Point mutants of an antibody Fv modelled against a Bacillota mRNA interferase

The target is an mRNA interferase from Bacillota.

Target sequence: MMIKRGDVYYADLAGVKGSEQGGIRPVVVVQNDKGNRYSKTIIVAPISKKMSKPPIPTHVIFSNSALSYVSMILCEQLRTIDKSRLGQWICTLDKKTMEKIDHAIMVSLSL

Starting Fv, numbered sequentially along each chain: VH: QVQLVQSGAEVKKPGSSVKVSCKASGGLFNNSHIHWVRQAPGQGLEWIGRIALSNDETNYNQKFKGRATITADKSTSTAYMELSSLRSEDTAVYYCARVISGDELPEVYWGQGTLVTVSS VL: QIQLTQSPSSLSASVGDRVTITCSASSSTILLYWYQQKPGKAPKAWIYYTRNLASGVPSRFSGSGSGTDYTLTISSLQPEDFATYYCQQDFIGLWTFGGGTKVEIK

All structures and effects described here are computed predictions, and none has been checked by experiment.

Light-chain I92→G, in CDR-L3, leaves computed binding about the same. The isoleucine rests against target M1, Y9 and L86 and shares a backbone hydrogen bond with G87, whereas glycine only grazes target M1, G87 and W89. The contacts do not explain why this loss is tolerated. The starting design remains the parent.

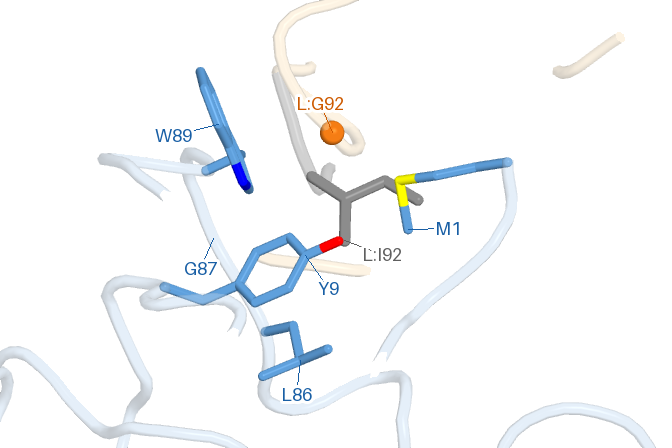
Light-chain I92→G, with the old side chain in gray, the new residue in orange and target M1, Y9, L86, G87 and W89 in blue. Here and below, any dashes link polar atoms that lie close in one sampled model; some don't hold up in repeat predictions, and the text doesn't count them.

Heavy-chain L105→F, in CDR-H3, ranks level with the parent and is not kept. The leucine backbone hydrogen-bonds to target Y10, while phenylalanine makes only marginal contact there, so the larger ring appears to find no useful surface.

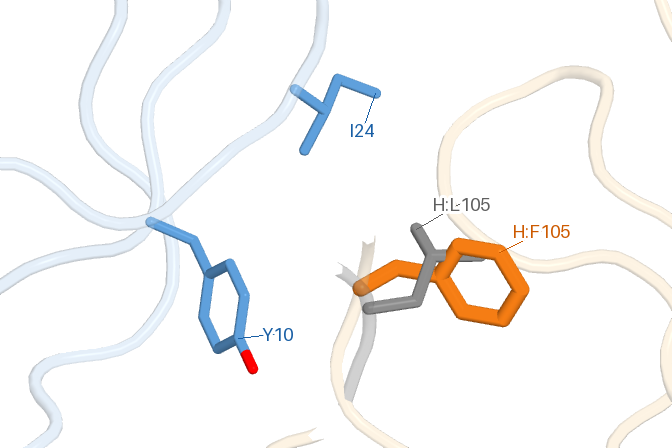
Heavy-chain L105→F beside target Y10 and I24.

The light-chain F91→E mutant is a far poorer predicted binder and is set aside. This CDR-L3 phenylalanine lies against target L86. The mutant cannot be placed reliably on the target, so its contacts are unknown, but putting a charge beside a nonpolar residue is plausibly costly.

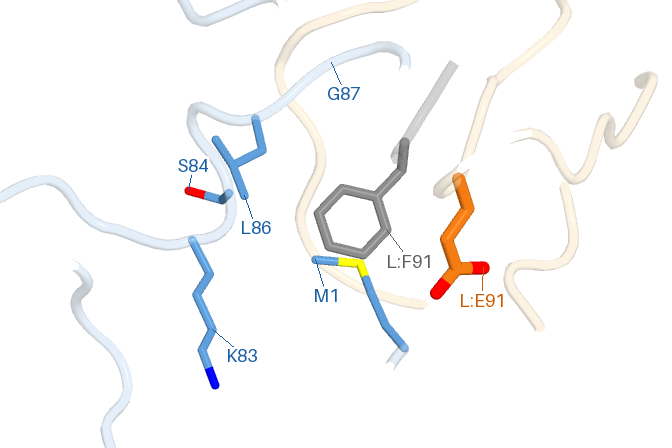
Light-chain F91→E with target M1, K83, S84, L86 and G87.

With heavy-chain S54→H, in CDR-H2, computed binding goes up. Serine scarcely reaches target W89, whereas histidine meets A66, W89 and C91, and heavy-chain E57 also comes to touch target W89. The ring probably fills space that serine leaves empty. This mutant becomes the parent.

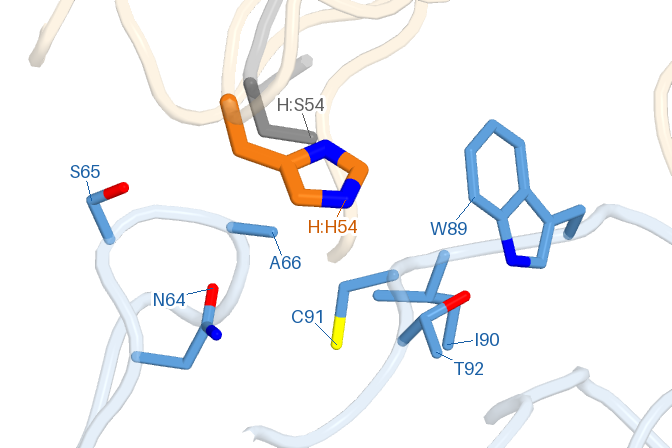
Heavy-chain S54→H near target A66, W89 and C91.

Heavy-chain D103→P is computed to be roughly neutral and is not adopted. The CDR-H3 aspartate forms a salt bridge with target K49 and a backbone hydrogen bond to Y69, while proline simply leans on target Y69. These polar bonds therefore seem to add little net benefit.

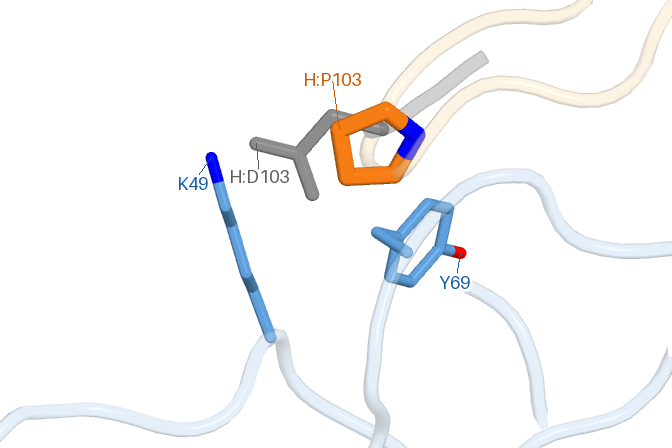
Heavy-chain D103→P with target K49 and Y69.

Heavy-chain N31→L, in CDR-H1, ranks lower, and asparagine stays. Leucine keeps the contact with target A66 and adds S65. Elsewhere, despite some gains, heavy-chain H33 loses its hydrogen bond to the target I90 backbone and heavy-chain D103 its salt bridge to target K49. The cost may lie in this wider rearrangement.

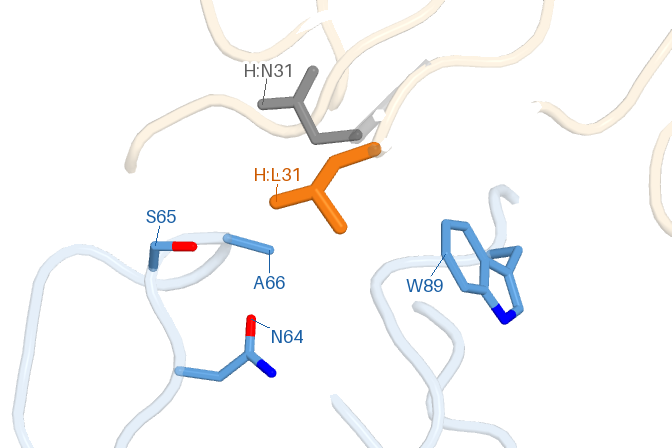
Heavy-chain N31→L near target S65 and A66, with the parent superposed on the mutant pose.

Heavy-chain P106→I makes little difference to the ranking, so the parent stands. Either residue at this CDR-H3 position sits against target Y10, suggesting that the contact needs nonpolar surface more than the rigidity of proline.

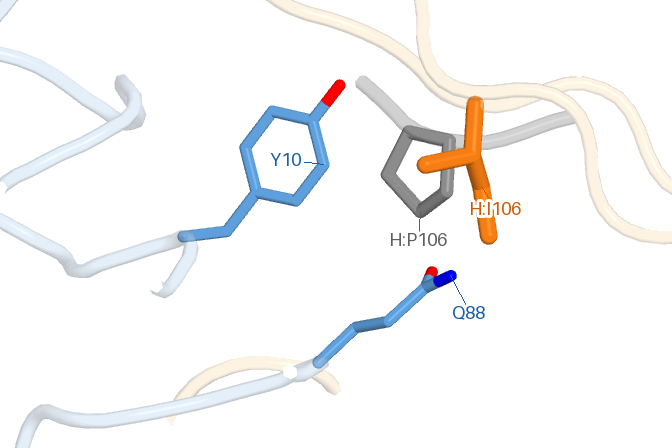
Heavy-chain P106→I beside target Y10 and Q88.

Light-chain I92→G, now made in the parent carrying heavy-chain H54, is computed to be unfavorable and is dropped. Here isoleucine contacts target I3 as well as M1, Y9 and L86. Glycine retains only glancing contacts and lacks the backbone bond to target G87. The somewhat fuller nonpolar packing in this parent may explain why the same mutation now has a cost.

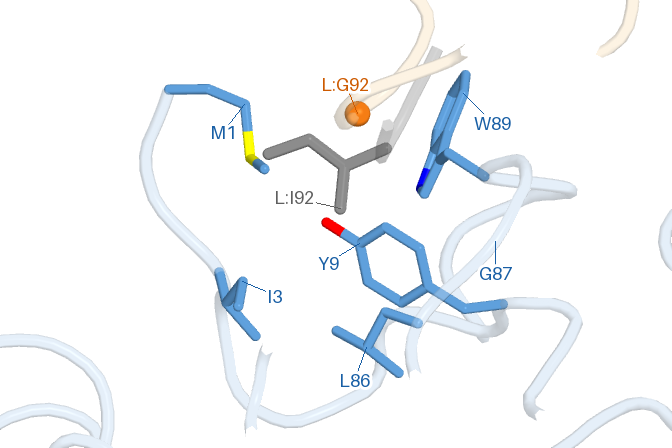
Light-chain I92→G among target M1, I3, Y9, L86 and G87.

After heavy-chain R50→W, in CDR-H2, computed binding is essentially unchanged, and arginine is retained. Both side chains touch target W89. Heavy-chain H33 trades a hydrogen bond to the target I90 backbone for one to Q88, one of several exchanges that apparently cancel.

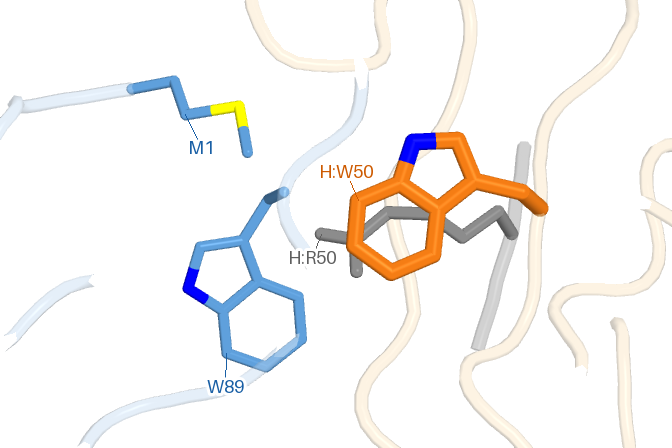
Heavy-chain R50→W with target M1 and W89.

The light-chain I30→S mutant is expected to be a stronger binder. Serine preserves this CDR-L1 position's contacts with target D12 and R85 and adds a backbone-to-backbone hydrogen bond with S84. Light-chain L31 also gains contact with target D12. A small polar side chain may let the loop settle closer to this charged patch. The mutation is carried forward.

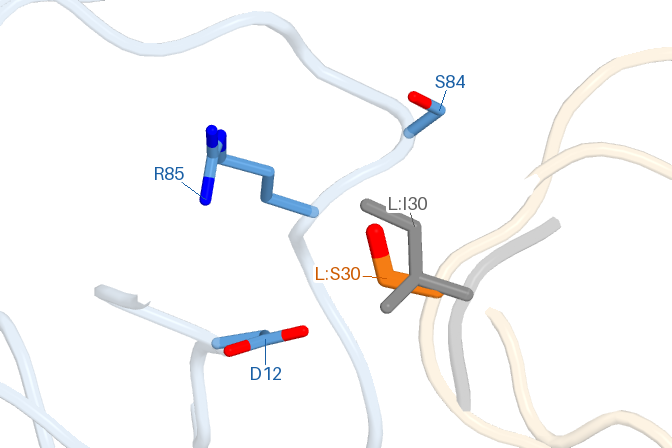
Light-chain I30→S beside target D12, S84 and R85.

Heavy-chain N31→S ranks alongside the new parent and is not taken up. Serine maintains the contact with target A66 and adds a hydrogen bond to the S65 backbone, which perhaps does little more than replace a bond to water.

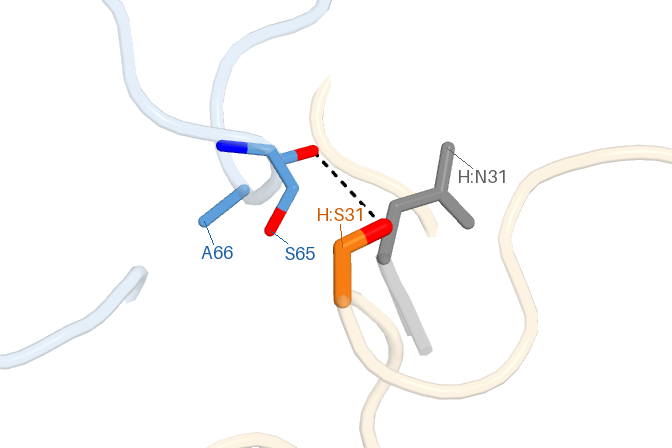
Heavy-chain N31→S with target S65 and A66.

With light-chain D90→L, in CDR-L3, computed binding goes down, and the parent is kept. Aspartate lies against target Q88, but leucine only brushes L86, G87 and Q88. Heavy-chain H33 also loses its hydrogen bond to the target W89 backbone. A polar residue probably suits the neighboring glutamine better.

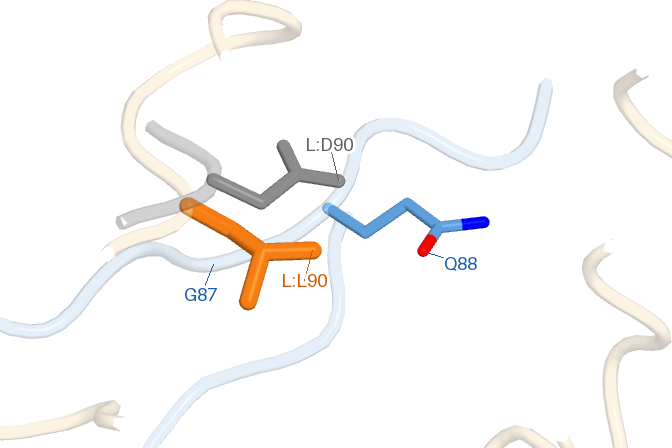
Light-chain D90→L near target G87 and Q88.

Light-chain I92→S gives a poorer predicted binder and is discarded. The packing against target M1, I3, Y9 and L86 and the backbone bond to G87 give way to faint contacts with Y9, G87 and W89. Light-chain R51 gains a salt bridge to target D12, which apparently cannot make up for the missing hydrophobic side chain in this parent.

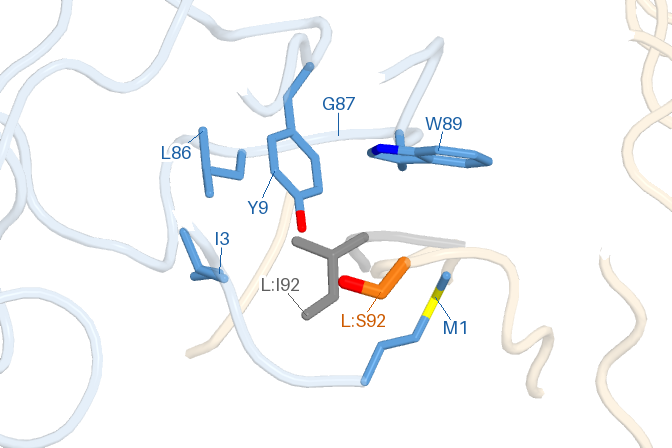
Light-chain I92→S among target M1, I3, Y9, L86 and G87.

Heavy-chain H33→D, in CDR-H1, ranks higher and yields the new parent. Histidine touches target W89 and hydrogen-bonds to the backbone of W89 and I90, whereas aspartate bonds to target Q88. Heavy-chain R50 and A52 leave target W89 as heavy-chain N31 reaches it, and heavy-chain E57 now contacts target M1 and bonds to its backbone. The benefit could come from the carboxylate pairing with the glutamine amide, from these surrounding changes, or from both.

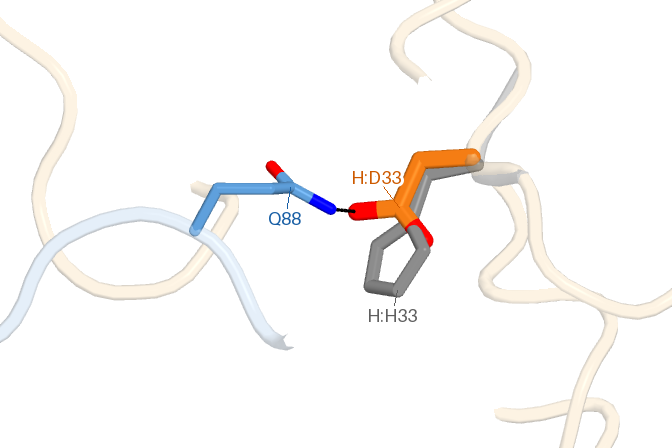
Heavy-chain H33→D beside target Q88, with the parent superposed on the mutant pose.

Heavy-chain S101→F, in CDR-H3, is computed to be strongly unfavorable and is rejected. Serine fits against target Y10 and I90. Phenylalanine reaches target Q88 as well, but the binding pose moves and heavy-chain E57 loses its hold on target M1. The ring is probably too large for the parent's arrangement.

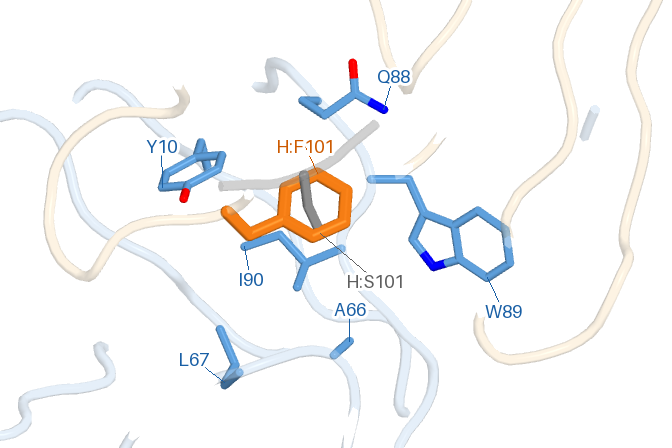
Heavy-chain S101→F with target Y10, Q88 and I90.

The heavy-chain H54→W mutant is expected to be a much weaker binder, so histidine stays. Both rings contact target W89, but with tryptophan, heavy-chain N31 parts from target W89 and heavy-chain E57 from target M1. Since histidine also outranks serine, this position seems to suit an intermediate size.

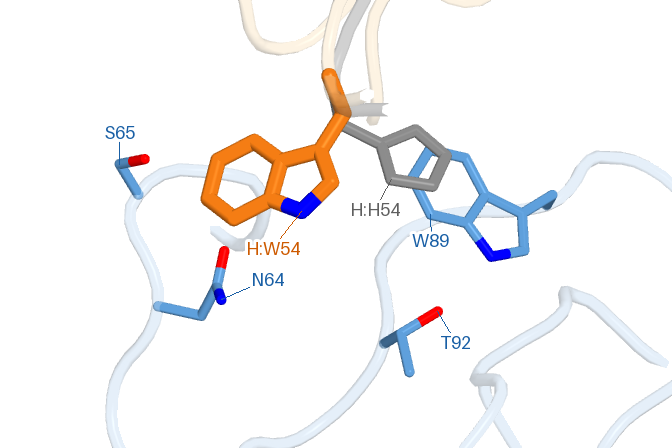
Heavy-chain H54→W near target N64, S65, W89 and T92, with the parent superposed on the mutant pose.

Light-chain L94→I, in CDR-L3, has no appreciable effect on computed binding and is not retained. Both isomers touch target M1, and their different branching appears unimportant.

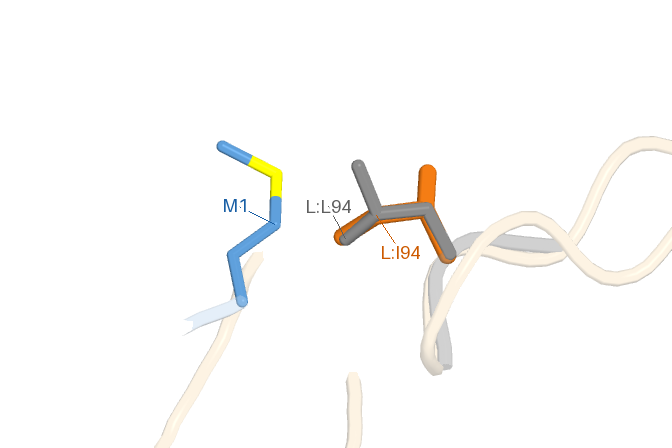
Light-chain L94→I beside target M1.

The best design combines heavy-chain S54→H and H33→D with light-chain I30→S. It ranks far higher than the starting Fv, and its interface is predicted with confidence.

Final Fv: VH: QVQLVQSGAEVKKPGSSVKVSCKASGGLFNNSDIHWVRQAPGQGLEWIGRIALHNDETNYNQKFKGRATITADKSTSTAYMELSSLRSEDTAVYYCARVISGDELPEVYWGQGTLVTVSS VL: QIQLTQSPSSLSASVGDRVTITCSASSSTSLLYWYQQKPGKAPKAWIYYTRNLASGVPSRFSGSGSGTDYTLTISSLQPEDFATYYCQQDFIGLWTFGGGTKVEIK

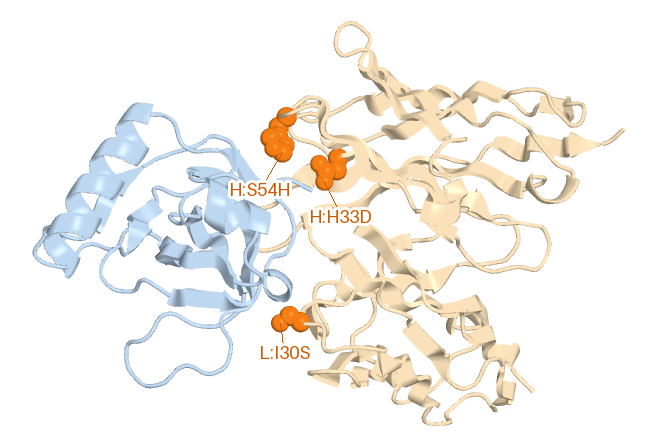
The final complex, with the target in pale blue, the Fv in pale orange and the side chains that differ from the start as orange spheres.

On the light chain, the predictions favor hydrophobic residues at 91 and 92. In the final model F91 lies against target K83 and S84, and light-chain I92 against target M1, I3, Y9 and L86. They also favor a small polar residue at light-chain 30, facing target D12 and R85, and aspartate over leucine at light-chain 90. On the heavy chain, they favor aspartate at 33 to bond with target Q88, a medium-sized ring at 54 against target W89, and a small residue at 101 beside target Y10 and I90. Heavy-chain 50, 103, 105 and 106 and light-chain 94 each tolerate the one substitution tried, without benefit.

The predictions weigh most heavily against glutamate at light-chain 91 and oversized aromatics at heavy-chain 54 and 101. They also disfavor leucine at heavy-chain 31 and, in the improved parents, shortening light-chain I92. Added contacts at one position do not ensure better computed binding, particularly when they appear to unsettle the rest of the interface.